Biochemist: The site on RelG, a toxin from Streptomycetaceae, mixes lysines and arginines with hydrophobic strand residues and a loop of mostly small side chains. How can an antibody Fv satisfy both charge and grease?

The target is: MKYAFRFTTAAQRQLRTISRPDAMRILTALTALGDDPYRQDADVKKLTGPSGLYRLRVGSYRIAYQINDGELLILVVKVGDRRDVYRNL

The starting Fv is: VH: EVQLVQSGAEVKKPGSSVKVSCKASGGIFSDYFYSWVRQAPGQGLEWMGVIAAAPGITNYAQKFQGRVTITADESTSTAYMELSSLRSEDTAVYYCARHNINLDNGLDIAYWGQGTLVTVSS VL: NFMLTQPHSVSESPGKTVTISCTRSSGSIGRSIVQWYQQRPGSAPTTVIYDDSKRFSGVPDRFSGSIDSSSNSASLTISGLKTEDEADYYCQSSDNTLDIWVFGGGTKLTVL

The predicted pose of the binder on its target:
């Protein structure tokens, strides 16, 4: 069962601020989730609270996404670098 | 500056519906999640539901499932909460709240609207 | 579902320290994130503590949050109490299984 990917406008914007090699690395990791979004070998954590969000870690980057099993869809909501989080705190 | 400005107080009859608005400023509206929380007179806070503004995906507290509808309009940077089949016990102050997404932990409530009093009476 | 239990009220004199407890009825409090909110009479809540122990922007450093796994509780501690600290305080935590937020019942702080 393969899941399609969509990116929110916010996530697309955030991904465009990332270097091309790093963006490709992120997209490659997301493709693996599309084959099995519940795979145990990915660096994935379910985020707390009522968001339904999961977080994938790729190097210094964090990718927040929702899984829609009914539509076989992974919706990427946010892409961020750990360094950017520090500057905002 | 982050601000959440809500629509004015409303008086409603039992069986009707109410739609409260929450206009957000300070940042890009679609980057955030918005919750609605209500407070009946003399009572504590009660979470009603949340929306991811960009996709419009919602999650509702079981108590309100079937009666609450939360929507978002990116073009006006406004979230809405509609509660139907109103009863006298729905009299409360309704707050919107903006979440930050903590990429290591989850959603945090960072900012609150001023509240909207909805009174349900015959 | 779980409950968060807070004392109904606490009081203390200006300049002293008060601690408001928040006990989780089931499941480990350490597996979720606790936030604290302040609500002055007639006003909207404001966020005081997020991520268990981090102060929100503009919150004085005399406010602190902590987790005690052994008692399955969170605490809000306010040192150097001032009369403007008189308010209702709510803790909040989540249930990851049901994707819901639960608020504590609230604590009225009186500064004598």
């Amino acid at each position: 069962m393969k899941y399609a990917f969509r990116f929110t406008t916010a996530a697309q914007r955030q991904l465009r601020t990332i270097s091309r090699p790093d963006a490709m690395r992120i997209l490659t990791a997301l493709t693996a989730l599309g084959d099995d979004p519940y795979r145990q070998d990915a660096d994935v954590k379910k985020l707390t609270g009522p968001s339904g969000l999961y977080r994938l870690r790729v190097g210094s980057y964090r990718i927040a996404y929702q899984i829609n099993d009914g539509e076989l869809l992974i919706l990427v909501v946010k892409v961020g670098d750990r360094r950017d989080v520090y500057r905002n705190l | 500056e982050v601000q959440l400005v809500q629509s004015g107080a409303e008086v409603k009859k039992p069986g009707s519906s109410v739609k409260v608005s929450c206009k957000a400023s300070g940042g890009i509206f679609s980057d955030y999640f918005y919750s609605w929380v209500r407070q009946a007179p003399g009572q504590g806070l009660e979470w009603m539901g949340v929306i991811a503004a960009a996709p419009g995906i919602t999650n509702y507290a079981q108590k309100f499932q079937g009666r609450v509808t939360i929507t978002a309009d990116e073009s006006t940077s406004t979230a809405y909460m509609e509660l139907s089949s109103l009863r006298s016990e729905d009299t409360a102050v309704y707050y919107c709240a903006r979440h930050n997404i903590n990429l290591d932990n989850g959603l945090d409530i960072a900012y609150w609207g001023q509240g909207t009093l909805v009174t349900v009476s015959s | 579902n779980f409950m968060l239990t807070q004392p109904h009220s606490v009081s203390e004199s200006p300049g002293k320290t008060v601690t408001i407890s928040c006990t989780r009825s089931s499941g480990s409090i350490g597996r979720s994130i606790v936030q604290w909110y302040q609500q002055r009479p007639g006003s909207a809540p404001t966020t005081v503590i997020y991520d268990d122990s981090k102060r929100f922007s503009g919150v004085p450093d005399r406010f602190s949050g902590s987790i005690d796994s052994s008692s399955n509780s969170a605490s809000l501690t306010i040192s150097g109490l001032k009369t403007e600290d008189e308010a209702d305080y709510y803790c909040q935590s989540s249930d990851n299984t049901l994707d819901i937020w639960v608020f504590g019942g609230g604590t009225k702080l009186t500064v004598l």

Structural biologist: All structures and binding effects here are computed, not measured. Numbering is sequential along each chain. Antibody residues are marked heavy or light, and each step is compared with the best design so far.

Biochemist: What comes of heavy D108→Y / light I100→E, in CDR-H3 and CDR-L3?

Structural biologist: The pair is predicted to be beneficial and is carried forward. Heavy 108 has no steady target contact either way, and light 100 only grazes target P50, so the contacts don't explain the gain.

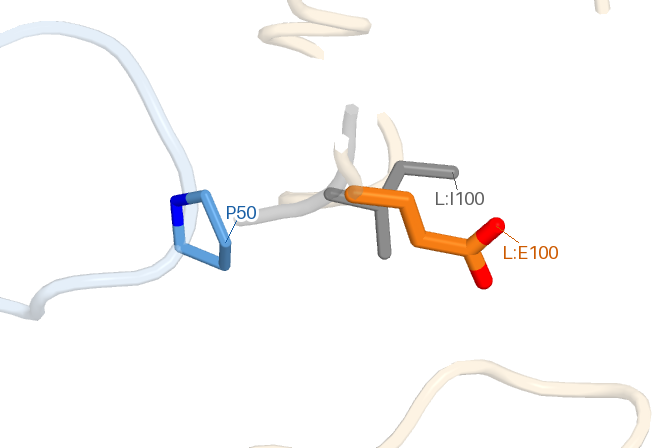
Light I100→E beside target P50, with the old side chain gray, the new one orange and the target blue. Each close-up shows one of several predicted models, with close polar atoms joined by dashes; a bond that most other predictions lack is treated as absent in the text.

Biochemist: And heavy L103→V / light D99→W, in the same loops?

Structural biologist: The prediction is neutral, so neither stays. The shorter valine keeps target R62 and K78 but loses A64 and G80. Tryptophan trades a salt bridge to target K46 for broader loop packing; gains and losses may cancel.

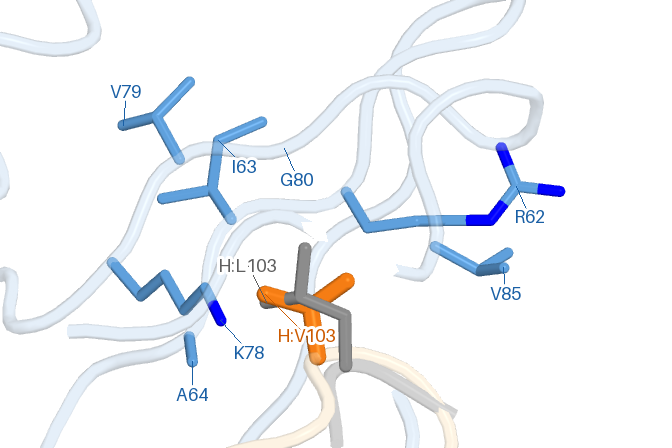
Heavy L103→V with target R62, A64, K78 and G80.

Biochemist: What about heavy L103→E / G106→F, both in CDR-H3?

Structural biologist: That is predicted to be strongly deleterious. No reliable pose emerges, so I can only suggest that phenylalanine finds no room where glycine skims target L47, or that glutamate suits leucine's niche poorly.

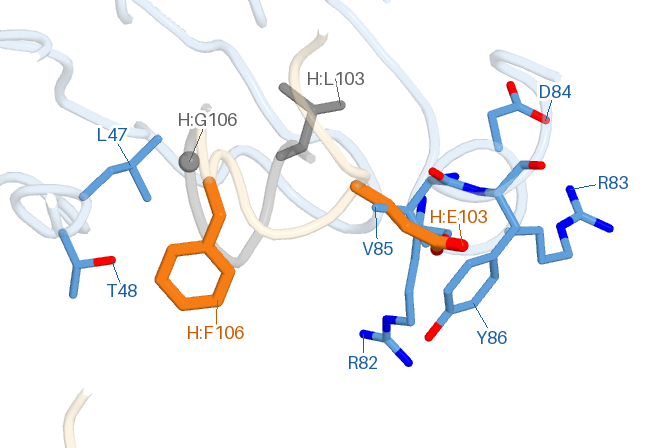
Heavy L103→E / G106→F laid onto the earlier pose, with target L47, T48 and V85.

Biochemist: Heavy I28→S in CDR-H1, with light D99→N?

Structural biologist: Together they are predicted to be deleterious. Serine loses isoleucine's contact with target T9, while asparagine reduces the salt bridge with target K46 to a hydrogen bond.

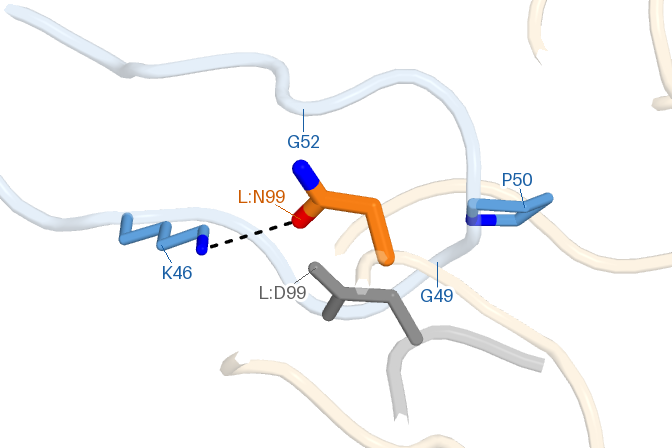
Light D99→N with target K46 and P50.

Biochemist: How about light S57→I / W101→E, in CDR-L2 and CDR-L3?

Structural biologist: This step is predicted to be beneficial, and both swaps stay. Light 57 makes no steady target contact. Glutamate keeps tryptophan's contact with target P50 but loses G49, while heavy L107 gains a backbone hydrogen bond to target T48. Removing the bulky ring may let that loop settle differently.

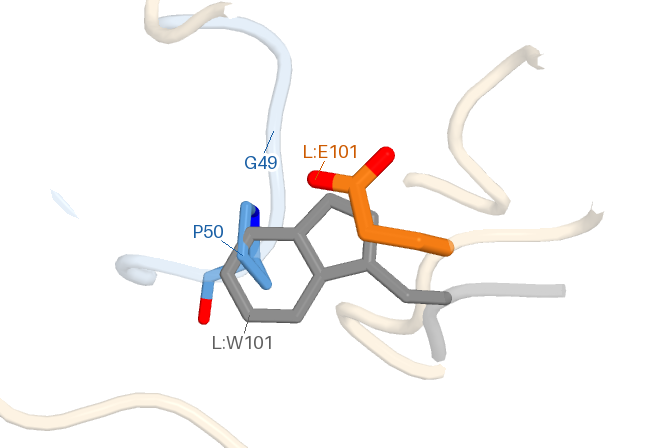
Light W101→E beside target G49 and P50.

Biochemist: Heavy N102→Y / light I33→L, in CDR-H3 and CDR-L1?

Structural biologist: A strongly deleterious effect is predicted. Asparagine brushes target L47, whereas tyrosine lies against V85; light 33 meets target T48 either way. Those contacts don't account for so large a loss.

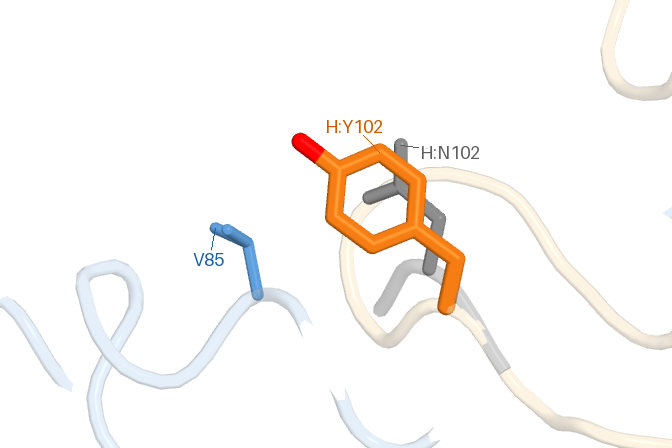
Heavy N102→Y with target V85.

Biochemist: What does light N96→H / D99→F do in CDR-L3?

Structural biologist: It is predicted to be deleterious. Histidine gives up asparagine's packing against target T48, and phenylalanine cannot form the salt bridge to target K46. Heavy N105 also loses a hydrogen bond to target T48, suggesting a looser hold on the loop.

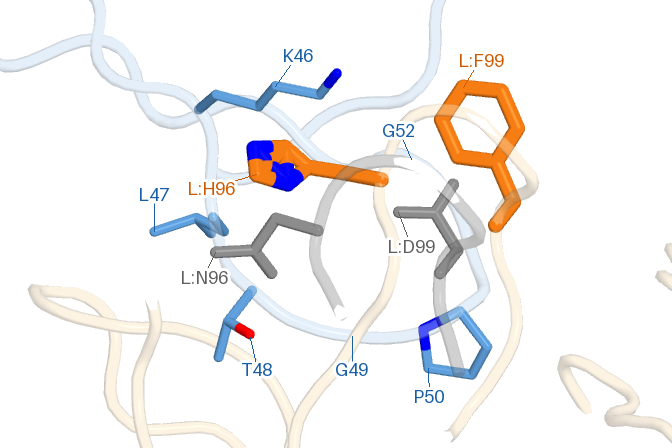
Light N96→H / D99→F with target K46, T48 and P50.

Biochemist: And light S32→R in CDR-L1, with light D99→N?

Structural biologist: Predicted to be neutral, and not kept. Neither serine nor arginine finds a steady partner. Asparagine again hydrogen-bonds to target K46, so a full charge may be dispensable there.

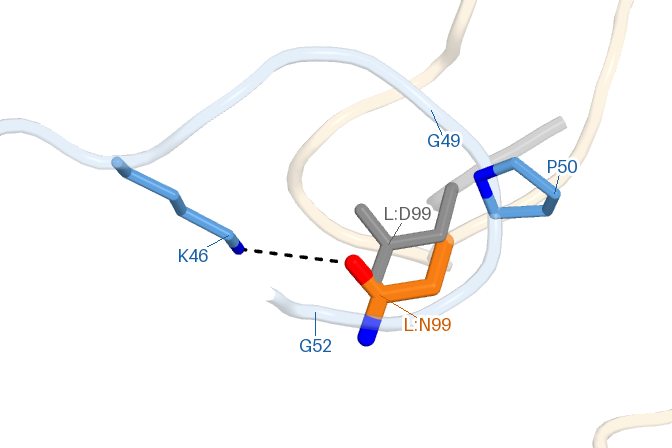
Light D99→N near target K46, G49 and P50.

Biochemist: Suppose light D99→N comes with heavy I57→L, in CDR-H2?

Structural biologist: That too is predicted to be neutral, leaving the best design so far unchanged. Leucine rests against target Q66 as its isomer does, and asparagine again replaces the salt bridge with a hydrogen bond.

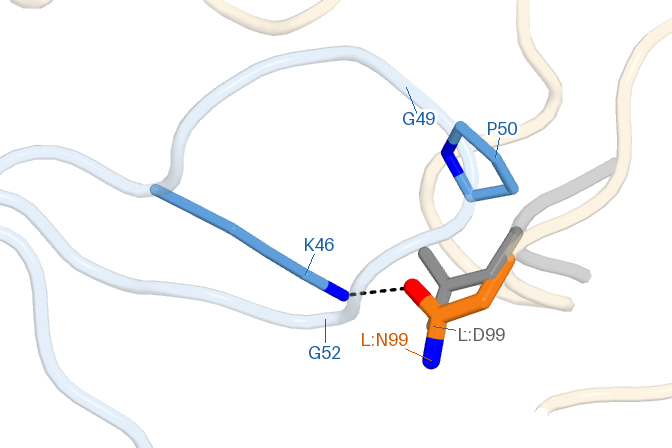
Light D99→N alongside target K46, P50 and G52.

Biochemist: What about heavy G106→A / light I33→T?

Structural biologist: These are predicted to be strongly deleterious. Alanine presses against target T48, which glycine only skims, and threonine replaces isoleucine's packing there with a hydrogen bond. Heavy L107 loses target P50. Perhaps even a methyl crowds this spot, or target T48 prefers a nonpolar neighbor.

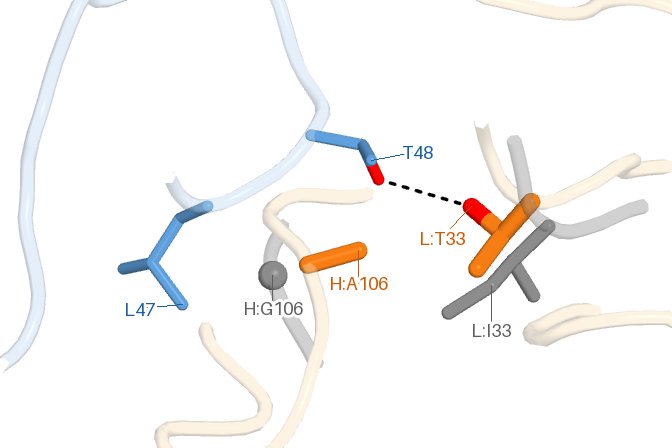
Heavy G106→A / light I33→T with target L47 and T48.

Biochemist: Heavy N102→Y again, now with light S94→D in CDR-L3?

Structural biologist: The prediction is strongly deleterious. Tyrosine again reaches target V85, and aspartate, lacking serine's hydroxyl, loses the hydrogen bond to the backbone of target G49. Both steps containing this tyrosine fare badly, which casts suspicion on it without isolating it.

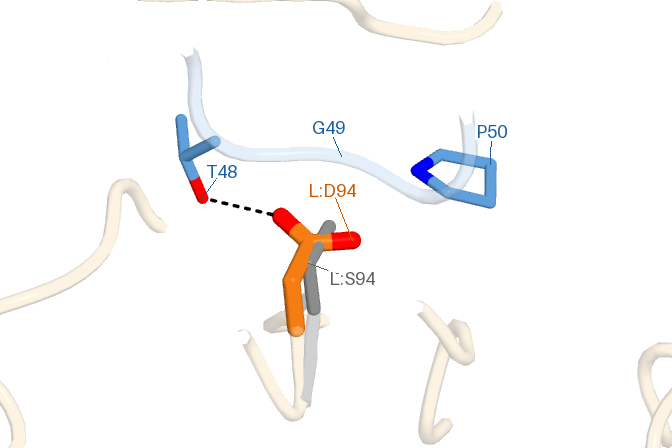
Light S94→D with target T48, G49 and P50.

Biochemist: How does heavy P55→S / L103→Q fare, in CDR-H2 and CDR-H3?

Structural biologist: It is predicted to be beneficial and becomes the best design so far. Serine exchanges proline's packing against target T8 and L75 for a hydrogen bond to Q66. Glutamine still lies along target R62 and now hydrogen-bonds to K78, which leucine's side chain cannot do. Heavy D31 also trades its salt bridge with target R13 for hydrogen bonds to the backbone of T9 and A10. Either swap could drive the gain.

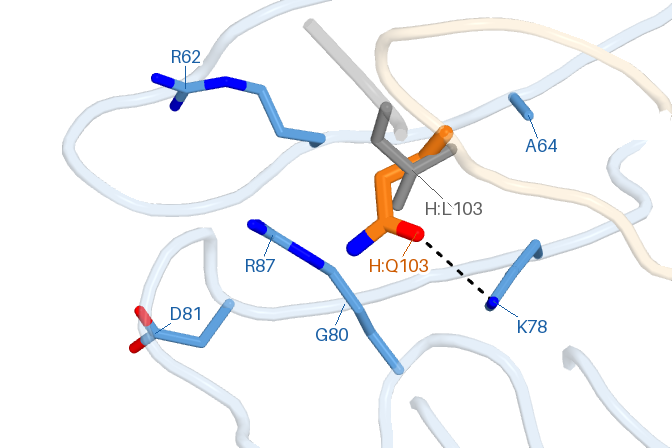
Heavy L103→Q with target R62, K78 and G80.

Biochemist: And heavy D104→Y / G106→R, in CDR-H3?

Structural biologist: That pair is predicted to be deleterious. Tyrosine forfeits aspartate's salt bridge to target R62 and backbone hydrogen bond to K45. Arginine, replacing tiny glycine, touches target L47 but brings positive charge near K45, probably repelling it.

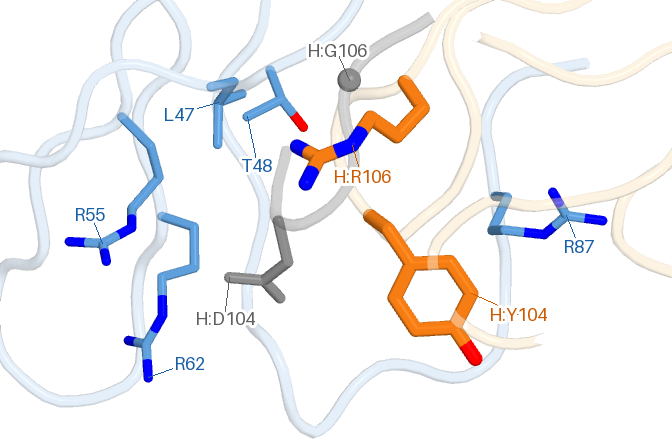
Heavy D104→Y / G106→R with target L47, T48 and R62.

Biochemist: Heavy I101→H in CDR-H3, with light Y50→Q in the framework?

Structural biologist: The predicted effect is strongly deleterious. Isoleucine nestles against target V77 and K78, with a backbone hydrogen bond to the latter; the more polar histidine makes only glancing contacts, and the pose shifts. Light 50 has no steady target contact but could matter indirectly.

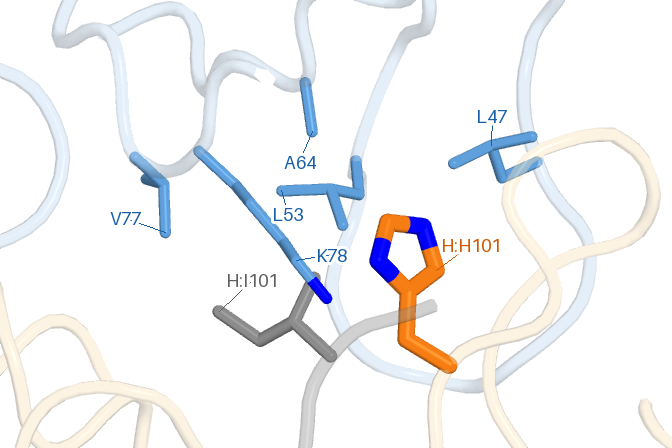
Heavy I101→H with target L53, V77 and K78.

Biochemist: What of heavy D31→L / N59→L, in CDR-H1 and CDR-H2?

Structural biologist: They are predicted to be strongly deleterious, with no dependable pose. Aspartate hydrogen-bonds to the target backbone at T9 and A10, and asparagine at P50. Leucine side chains cannot, a plausible cause.

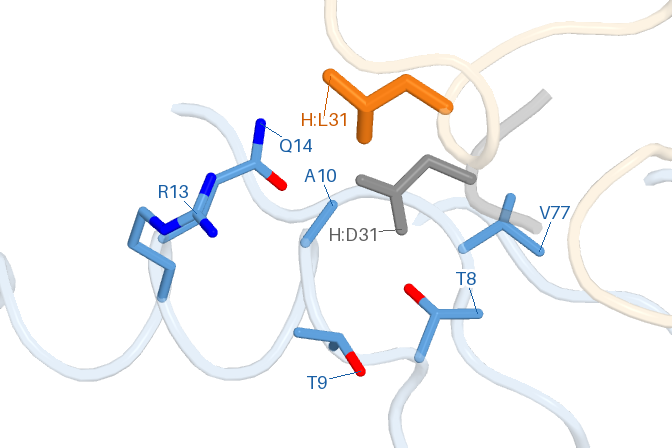
Heavy D31→L with target T9, A10 and R13.

Biochemist: Heavy F33→D / N105→D, in CDR-H1 and CDR-H3?

Structural biologist: Strongly deleterious, by prediction. Heavy 105 still hydrogen-bonds to target T48, but heavy 33 exchanges ring packing against target S51 and L53 for a hydrogen bond to S51. A carboxylate probably covers that leucine poorly, however basic the wider site.

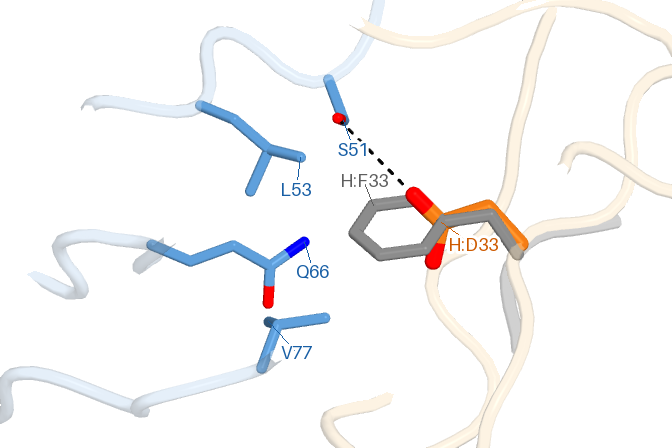
Heavy F33→D with target S51 and L53.

Biochemist: What happens with heavy D104→Y / L107→I, in CDR-H3?

Structural biologist: The step is predicted to be neutral and is not kept. Tyrosine loses the salt bridge but lies against target R62 and R82 and hydrogen-bonds to the latter's backbone, perhaps compensating. Isoleucine keeps target S51 and loses L53. This hints that heavy G106→R is the costlier swap in the earlier pairing.

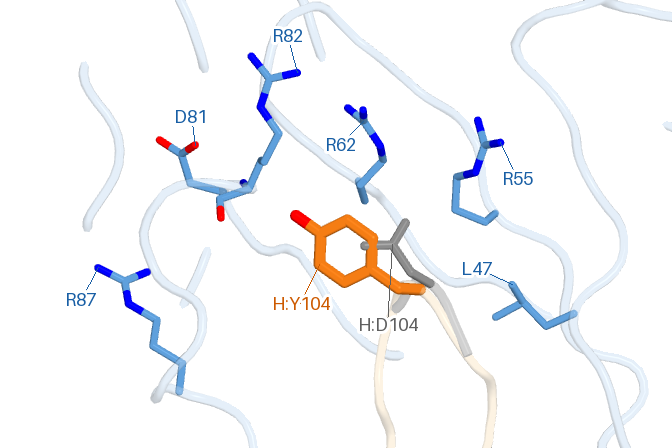
Heavy D104→Y with target R62 and R82.

Biochemist: And heavy V50→K in CDR-H2, with light N96→Y?

Structural biologist: This is predicted to be strongly deleterious. Lysine touches target P50 as valine does, possibly burying a charge. Tyrosine loses asparagine's packing against target T48 and hydrogen bond to the G49 backbone, and light D99 loses its salt bridge.

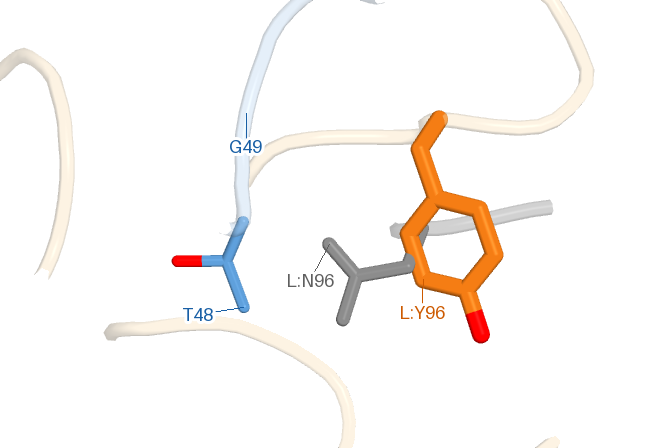
Light N96→Y with target T48 and G49.

Biochemist: Which design is best overall?

Structural biologist: The one carrying heavy P55→S / L103→Q / D108→Y and light S57→I / I100→E / W101→E, predicted to be far better than the start.

Its sequence is: VH: EVQLVQSGAEVKKPGSSVKVSCKASGGIFSDYFYSWVRQAPGQGLEWMGVIAAASGITNYAQKFQGRVTITADESTSTAYMELSSLRSEDTAVYYCARHNINQDNGLYIAYWGQGTLVTVSS VL: NFMLTQPHSVSESPGKTVTISCTRSSGSIGRSIVQWYQQRPGSAPTTVIYDDSKRFIGVPDRFSGSIDSSSNSASLTISGLKTEDEADYYCQSSDNTLDEEVFGGGTKLTVL

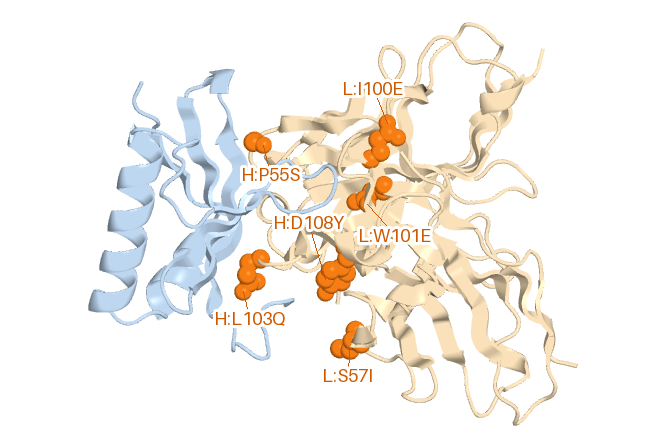
The final complex, with the target pale blue, the antibody pale orange and side chains that differ from the start as orange spheres.

Biochemist: So what does this target want from a binder?

Structural biologist: The swaps come in pairs, so individual preferences are inferences. The predictions favor hydrophobic side chains at heavy 33, 50 and 101, against target L53, P50 and V77 respectively. Around them they favor hydrogen bonders: heavy D31, heavy N59 and light N96 for the target backbone, and heavy S55 and Q103 for target Q66 and K78. Light 101 needs no large ring. Heavy D104 and light D99 pair with target R62 and K46, though both salt bridges appear replaceable.

The predictions also favor keeping glycine at heavy 106 and isoleucine at light 33, beside target T48. They disfavor tyrosine at heavy 102, aromatic rings at light 96, and charged or polar replacements for the hydrophobic residues at heavy 33, 50 and 101.